Editing a minibinder against a bacterial PadR domain

The starting design was a 65-residue minibinder that laid its second and third helices against the N-terminal domain of a bacterial PadR-type transcription regulator.

Target sequence: MGKKVEPLTESYFYILLCLANGPNHGYGIMQRTKELSAGEVKIGSGTMYGATGNMTKKGWIVESKGSTEDSDRRRMYELTEEGREILDTEIRRLRRLLADAEEVLEGK

Starting binder sequence: SLSEEEKEALMKEFEEFAEEFLEENGNDEEYKKMFENAKDDMEFLDAEEFAEFFEEMKEEFEEQQ

In silico complex, binder last:
Amino acid sequence: MGKKVEPLTESYFYILLCLANGPNHGYGIMQRTKELSAGEVKIGSGTMYGATGNMTKKGWIVESKGSTEDSDRRRMYELTEEGREILDTEIRRLRRLLADAEEVLEGK
Amino acid sequence: SLSEEEKEALMKEFEEFAEEFLEENGNDEEYKKMFENAKDDMEFLDAEEFAEFFEEMKEEFEEQQ
């Protein structure tokens, strides 16, 4: 189904990004987001769990059992094929926006 | 251990915060589900991680005023 993808919030973007290379849990996503953004983006705890609920409903992520030994039943999230496409589409949108801005500002 | 006892105390404090918040917000089902999911994840955190998580949550709700 070809459809337009609405822009992601920063929180949604970083959640998908933090799952691109493998499963993670909510606290881990929050910490990785802070690390990746050099502290400029902080996903609040309430925002984190609200967003994962919505993303699960949309089919962008799924819960998995996780394979770590420290948590037989720890809640882990995984990126679905659809979630990966959403992330890729957003990256292309951001590249276009940046390129346009650079042309205007630097090509003045 | 001492960190286990500290975590139990923090969990009780979190539950009281969540209960008060839900009562003040009409026991909204979306908030209720959010707190349940957060609690599930918090059970796997150590006391220091838990305290940081909880403080950030409280700050977030203050900003949503």

All the structures and effects described here were computed from models of the interface, and none was measured.

On the binder's second helix, Asn37, Ala38 and Asp41 gathered around the target's Tyr49, while Asp40 and Phe44 met a target loop carrying Arg73, Arg74 and Arg75. The third helix ran past the target's Tyr27 and Met30 to the stretch from Gly44 to Thr47. Each step edited the reference, meaning the best design up to that point. Edited residues always belong to the binder.

The first step changed Phe44 to Val and Glu60 to Met. Phe44 had rested against the target's Arg73 and Arg74, and Glu60 had hydrogen-bonded to the target backbone from Ser45 to Thr47. Computed binding went down, and the reference stayed. The variant could not be placed reliably. Methionine cannot replace a carboxylate's hydrogen bonds, a plausible cost, though the valine may also have contributed.

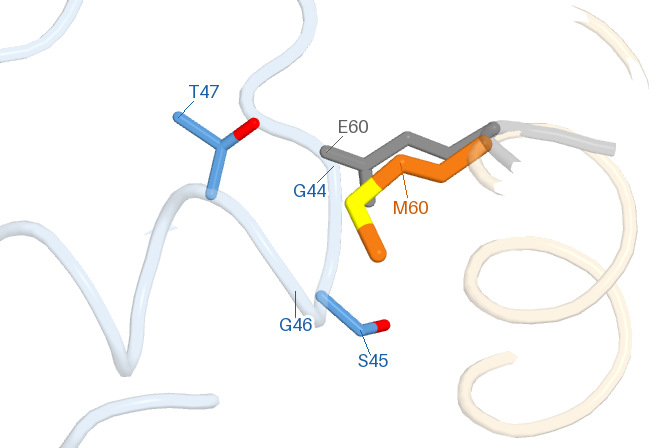
Glu60 to Met, overlaid on the earlier pose near target Gly44 to Thr47, with the old side chain gray, the new one orange and target residues blue. These views use one predicted model apiece and draw its polar contacts as dashes; the text follows the consensus of the predictions, so the two can differ.

Step two combined Ala38 to Arg, Asp41 to Glu and Glu49 to Asn. Ala38 and Asp41 had contacted the target's Tyr49, Asp41 had also bonded to the backbone of its Gly26 and Tyr27, and Glu49 had leaned on Tyr27. The set was expected to reduce affinity and was dropped. No dependable pose emerged, so crowding by the longer side chains near Tyr49 was only a guess.

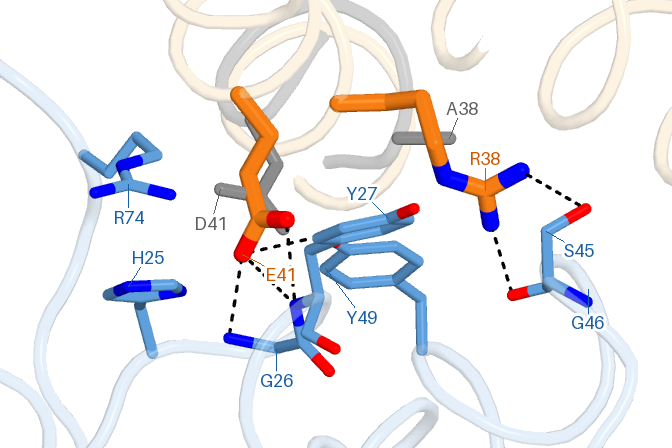
Asp41 to Glu and Ala38 to Arg near target Gly26, Tyr27 and Tyr49.

Step three made Glu56 to Tyr, Met57 to Phe and Glu60 to Tyr. The old residues had, respectively, paired with the target's Lys34, touched its Ser45 and bonded to its backbone from Ser45 to Thr47. Computed binding hardly moved, and the reference was retained. With the variant's placement uncertain, this was weak evidence that rings suited these positions.

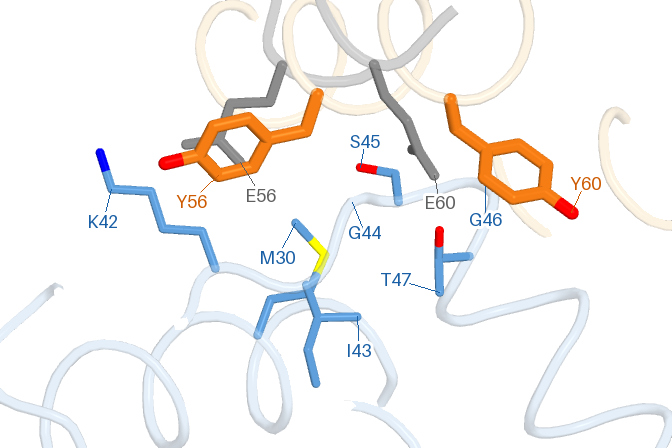
Glu60 to Tyr and Glu56 to Tyr near target Met30 and Lys42 to Thr47.

In step four came Glu30 to Asp, Phe44 to Ala and Glu49 to Gly. Glu30 had formed a salt bridge with the target's Lys57, Phe44 had met its Arg73 and Arg74, and Glu49 its Tyr27. The edits were predicted to be tolerated, without displacing the reference. Asp30 made no lasting contact, Ala44 still reached Arg74, and Gly49 only grazed Tyr27. None of the original side chains seemed essential, although a new contact between the binder's Asp40 and the target's Arg73 may have offset some loss.

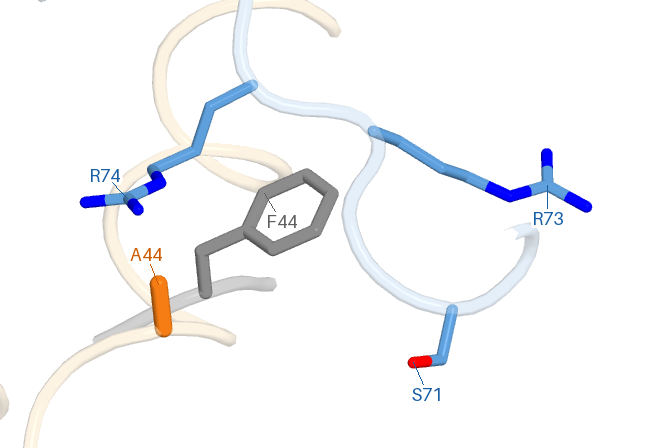
Phe44 to Ala beside target Ser71, Arg73 and Arg74.

Step five changed Met34 to Thr, where methionine had lain against the target's Gly46. This was expected to enhance affinity, and the variant became the reference. Thr34 touched both Ser45 and Gly46, and the binder's Glu60 gained a hydrogen bond to Ser45 while losing one to the Thr47 backbone. Glycine leaves the target's main chain exposed, and a compact neighbour may have fitted that surface better than a long, flexible one.

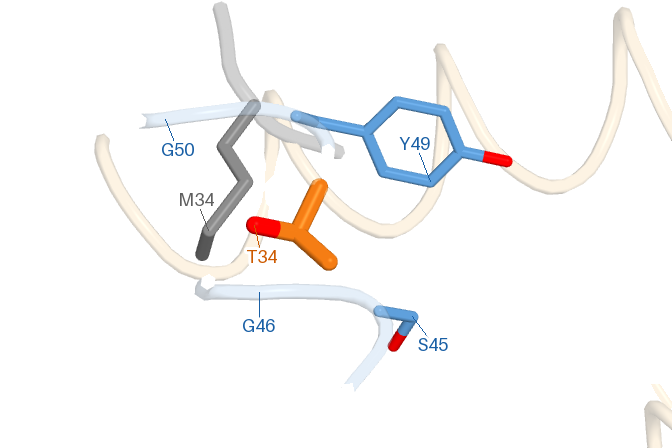
Met34 to Thr near target Ser45, Gly46, Tyr49 and Gly50.

Step six paired Glu49 to Phe with Glu56 to Ser. Glu49 had rested on the target's Tyr27, and Glu56 had bridged to its Lys34 in the starting model. Computed binding fell sharply, so both were set aside. The model offered no trustworthy arrangement from which to explain the fall.

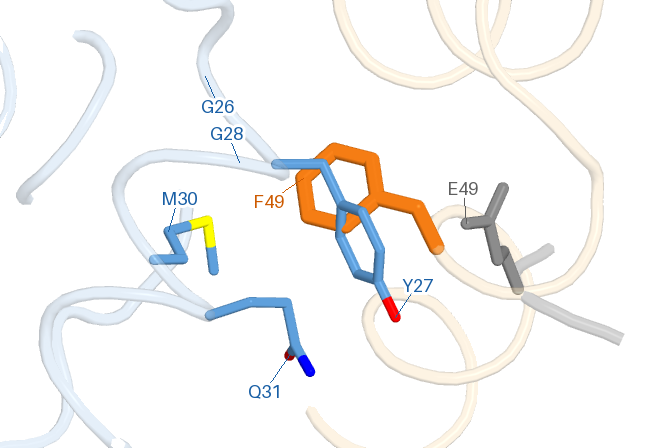
Glu49 to Phe, overlaid on the earlier pose near target Tyr27, Met30 and Gln31.

Step seven introduced Asp41 to Phe, Leu45 to Ala and Glu49 to Lys. Asp41 had hydrogen-bonded to the target's Tyr49, and the other two had flanked its Tyr27. The combination was predicted to be severely damaging and was discarded. Its position on the target was unresolved. Removing a polar anchor, trimming a hydrophobic contact and reversing a charge could each have mattered.

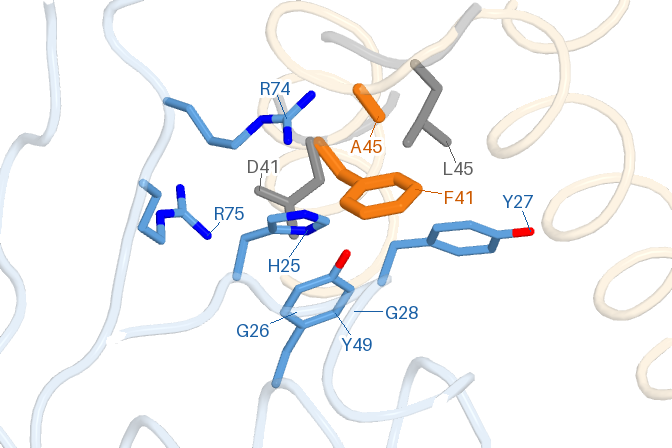
Asp41 to Phe and Leu45 to Ala, overlaid on the earlier pose near target Tyr27, Tyr49 and Arg74.

Step eight was Phe53 to Gln, replacing a ring that had contacted the target's Tyr27, Met30 and Ser45. Computed binding went up, making this the new reference. Gln53 kept the Tyr27 contact and hydrogen-bonded to Ser45. The binder also shifted: Thr34 moved onto the target's Tyr49 and Gly50, and Glu30 regained its salt bridge to Lys57. An amide probably suited this partly polar patch, though the changed seating could have supplied some of the gain.

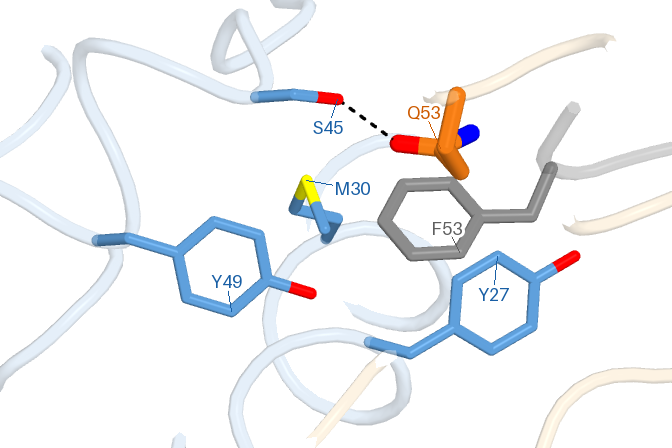
Phe53 to Gln among target Tyr27, Met30, Ser45 and Tyr49.

Step nine tried Leu45 to Val with Met57 to Gln. Leu45 had pressed against the target's Tyr27, and Met57 had spanned its Ser45, Gly46 and Tyr49. The pair was expected to reduce affinity greatly and was not kept. No convincing complex was obtained. Shortening one hydrophobic side chain and making another polar may have weakened the packing.

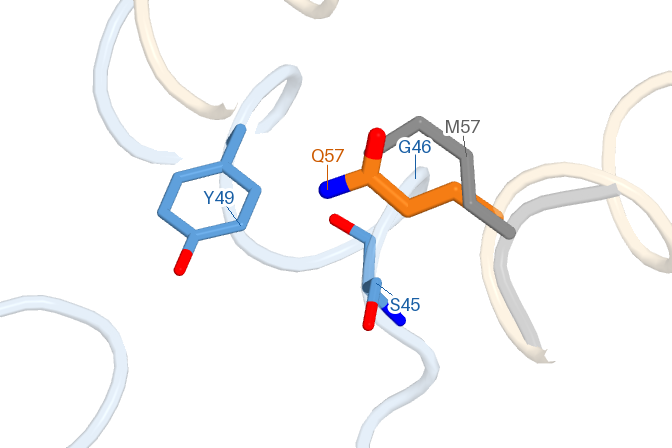
Met57 to Gln, overlaid on the earlier pose near target Ser45, Gly46 and Tyr49.

Step ten joined Asn37 to Ala with Glu56 to Ser. Asn37 had touched the target's Tyr49 and bonded to its backbone, whereas Glu56 by now only brushed its Ser45. The edits were predicted to be advantageous, and both entered the reference. Ala37 sat against Tyr49 and Arg75, and Ser56 hydrogen-bonded to the Ser45 backbone. Smaller side chains may have allowed a closer fit, but their shares could not be separated. Ser56 had also appeared in step six, which cast suspicion on Phe49 there, albeit in a different background.

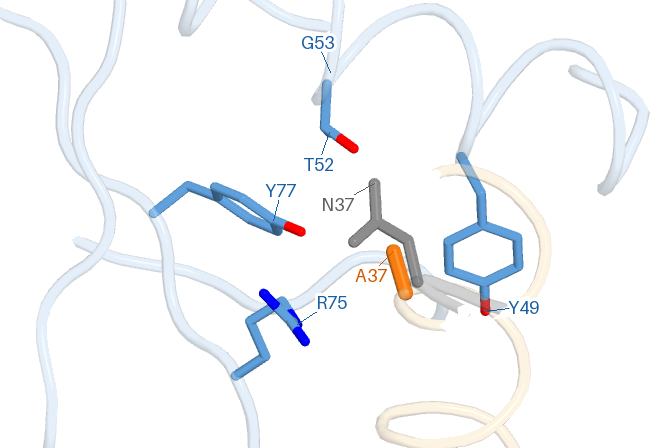
Asn37 to Ala near target Tyr49, Thr52, Arg75 and Tyr77.

Step eleven changed Asp41 to Met. The aspartate had hydrogen-bonded to the target's His25 and Tyr49 and to the backbone of Gly26 and Tyr27, and had formed a salt bridge with Arg74. Computed binding dropped steeply, and Asp41 stayed. The variant had no reliable pose, but methionine could not have sustained that polar network. Together with the earlier glutamate and phenylalanine variants, this suggested a need for both the charge and the short reach of aspartate.

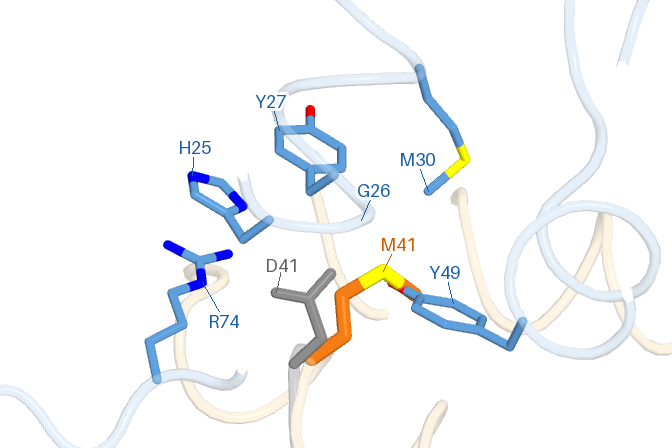
Asp41 to Met, overlaid on the earlier pose near target His25, Gly26, Tyr27, Tyr49 and Arg74.

Step twelve made Phe44 to Tyr and Met57 to Phe. Phe44 had lain along the target's Arg73 and Arg74, and Met57 over its Ser45 and Gly46. Together they were expected to reduce affinity, leaving the reference unchanged. Tyr44 added a hydrogen bond to the Arg73 backbone, and Phe57 still covered Ser45 and Gly46. However, the binder's Met42 left the target's Tyr49, Phe61 left Gly46, and Asp41 lost its bond to His25. The added bulk may have unsettled the surrounding fit.

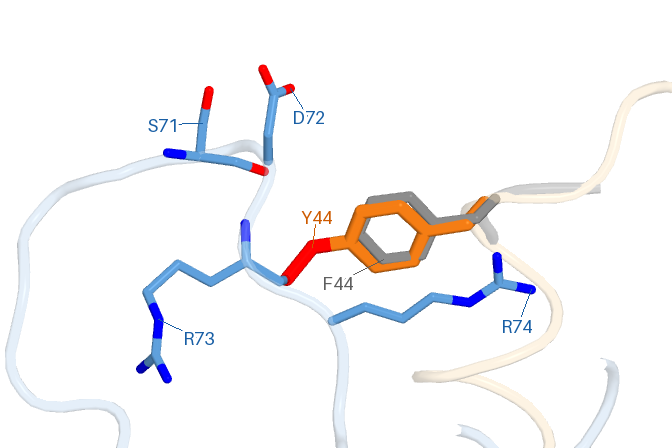
Phe44 to Tyr beside target Ser71 to Arg74.

Step thirteen changed Met42 to Leu, another neighbour of the target's Tyr49. The edit was predicted to be tolerated but was not adopted. Leucine kept that contact, while the binder's Glu49 slipped off the target's Tyr27. Either aliphatic side chain apparently served.

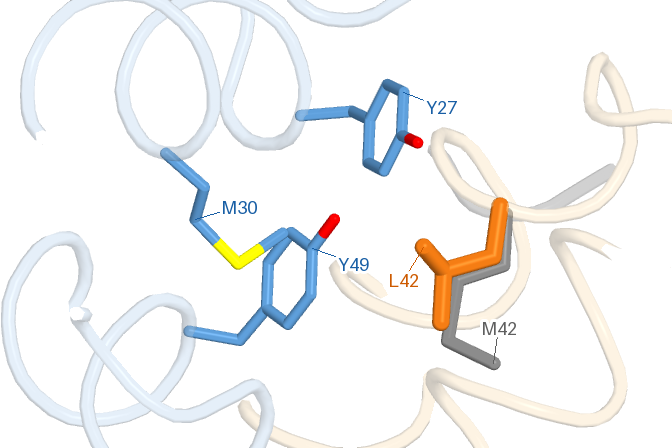
Met42 to Leu near target Tyr27, Met30 and Tyr49.

In step fourteen, the edit was Glu49 to Gln, beside the target's Tyr27. Computed binding stayed about level, and the glutamate remained. Gln49 met the same ring, suggesting that this contact did not depend on a negative charge.

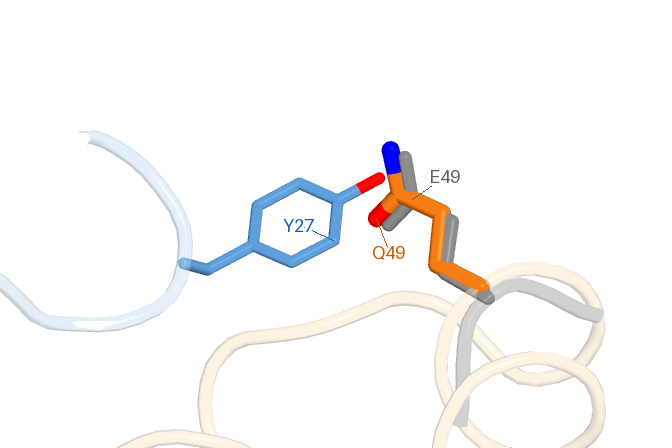
Glu49 to Gln beside target Tyr27.

Step fifteen combined Met42 to Phe and Glu60 to Leu. Met42 had touched the target's Tyr49, and Glu60 had bonded to its backbone from Ser45 to Thr47. The result was predicted to be strongly damaging, and neither edit survived. The binder's placement was unclear. Leucine would have left those backbone groups without their partner, though a ring at position 42 might also have fitted poorly.

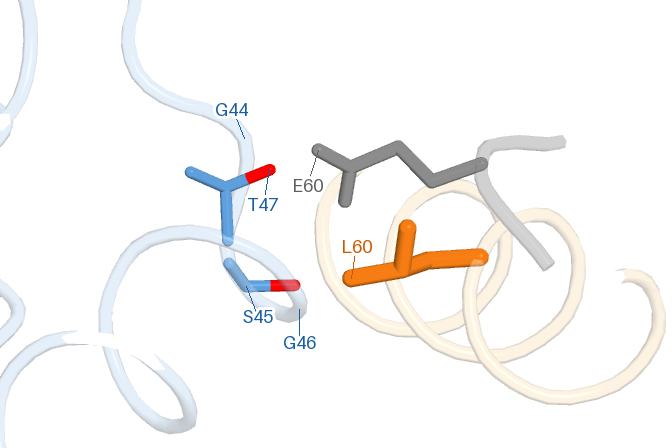
Glu60 to Leu near target Gly44 to Thr47.

Step sixteen took Met42 to Leu and Phe44 to Lys, replacing contacts with the target's Tyr49 and with its Arg73 and Arg74, respectively. A large loss of affinity was predicted, so the reference held. No credible pose was found. Because Leu42 alone had been neutral, lysine was the likelier cause, perhaps through repulsion from the arginine-rich loop.

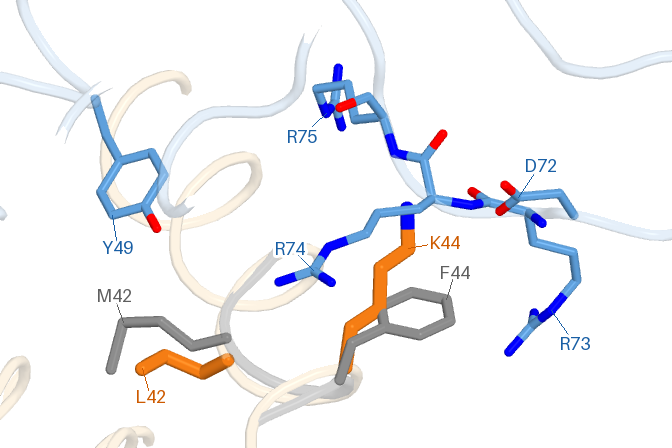
Phe44 to Lys and Met42 to Leu, overlaid on the earlier pose near target Tyr49 and Asp72 to Arg75.

Step seventeen brought together Lys33 to Glu, Glu36 to Asp and Phe44 to Tyr. Lys33 had made no persistent target contact, Glu36 had skimmed the target's Arg75, and Phe44 had rested on its Arg73 and Arg74. The set was expected to enhance affinity and formed the new reference. Glu33 made a salt bridge with Arg75, Asp36 remained marginal, and Tyr44 hydrogen-bonded to the target's Asp72 while lying against Arg74. A better charge match with the loop was a plausible reason, but no edit was isolated, and Tyr44 had also been part of the loss in step twelve.

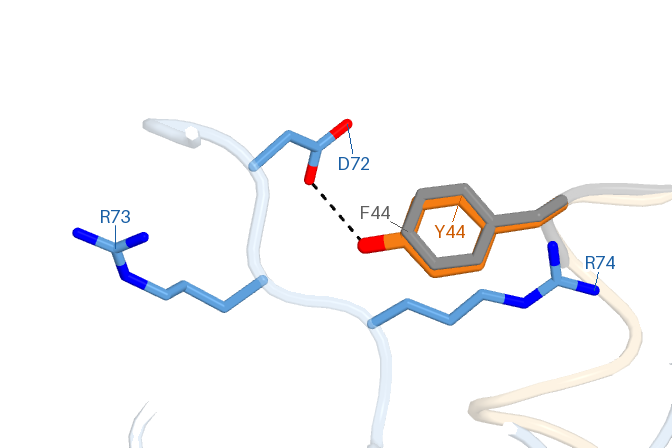
Phe44 to Tyr beside target Asp72, Arg73 and Arg74.

Step eighteen changed Glu60 to Arg. The glutamate had touched the target's Gly44 and Gly46 and hydrogen-bonded to the Thr47 side chain and the backbone from Ser45 to Thr47. Computed binding went down a long way, and Glu60 was retained. Arg60 still reached Gly46 and Thr47 but lost the backbone bonds, and the binder's Asp41 lost its hold on Arg74. This stretch begins a target helix, where exposed backbone NH groups generally favor an acceptor such as a carboxylate. That would also fit the methionine and leucine variants, leaving the poorly resolved tyrosine variant as a doubtful exception.

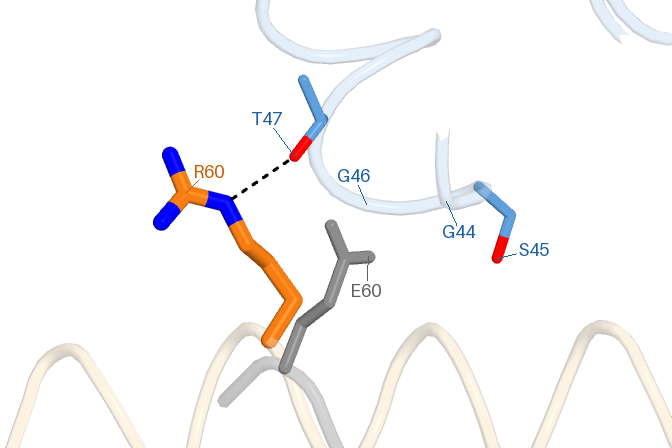
Glu60 to Arg near target Gly44 to Thr47.

Step nineteen paired Met42 to Leu with Met57 to Phe. Met42 had contacted the target's Tyr49, and Met57 its Ser45 and Gly46. The pair was predicted to be damaging and was left out. Both new residues kept those partners, but the binder's Glu49 came off the target's Tyr27 and Gln53 came off Met30. Given the earlier tolerance of Leu42 and the result of step twelve, the rigid Phe57 probably fitted less well, although the uncertain step three had shown no net penalty.

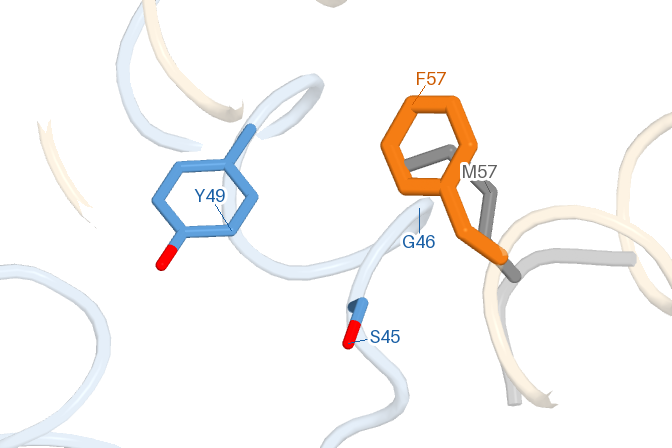
Met57 to Phe near target Ser45, Gly46 and Tyr49.

The best design overall was the reference from step seventeen, carrying Lys33 to Glu, Met34 to Thr, Glu36 to Asp, Asn37 to Ala, Phe44 to Tyr, Phe53 to Gln and Glu56 to Ser. Its interface was modelled with confidence, and its computed binding was far better than that of the starting design.

Final binder sequence: SLSEEEKEALMKEFEEFAEEFLEENGNDEEYKETFDAAKDDMEYLDAEEFAEQFESMKEEFEEQQ

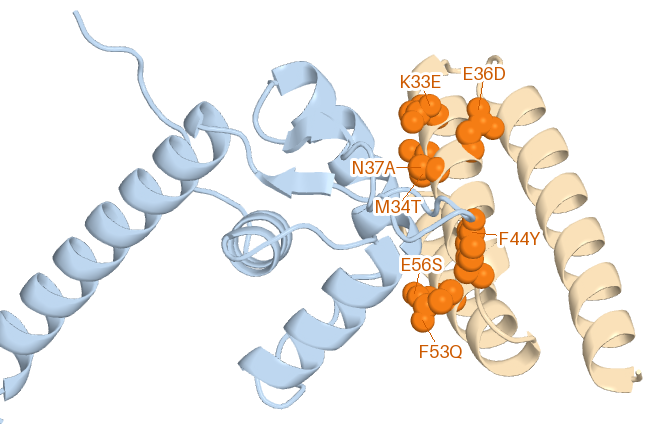
The final complex, with the target pale blue, the binder pale orange and side chains that differ from the start as orange spheres.

For this target, the predictions favored two acidic anchors on the binder: Asp41, meeting the target's Tyr27 backbone, Tyr49 and Arg74, and Glu60, meeting the backbone from Ser45 to Thr47. Around the target's Tyr49 they favored compact residues at binder positions 34, 37 and 38, with methionine or leucine at 42. Glutamine at 53 suited the patch between the target's Tyr27 and Ser45. Leu45 and the flexible Met57 appeared worth keeping, though neither was edited alone. Facing the arginine-rich loop, the preferred design offered acids at 33 and 40 and tyrosine at 44, while position 49 accepted glutamate or glutamine. The predictions argued against hydrophobic replacements for either anchor, against positive charge at 44 or 60 and, more tentatively, against aromatic rings at 49 or 57.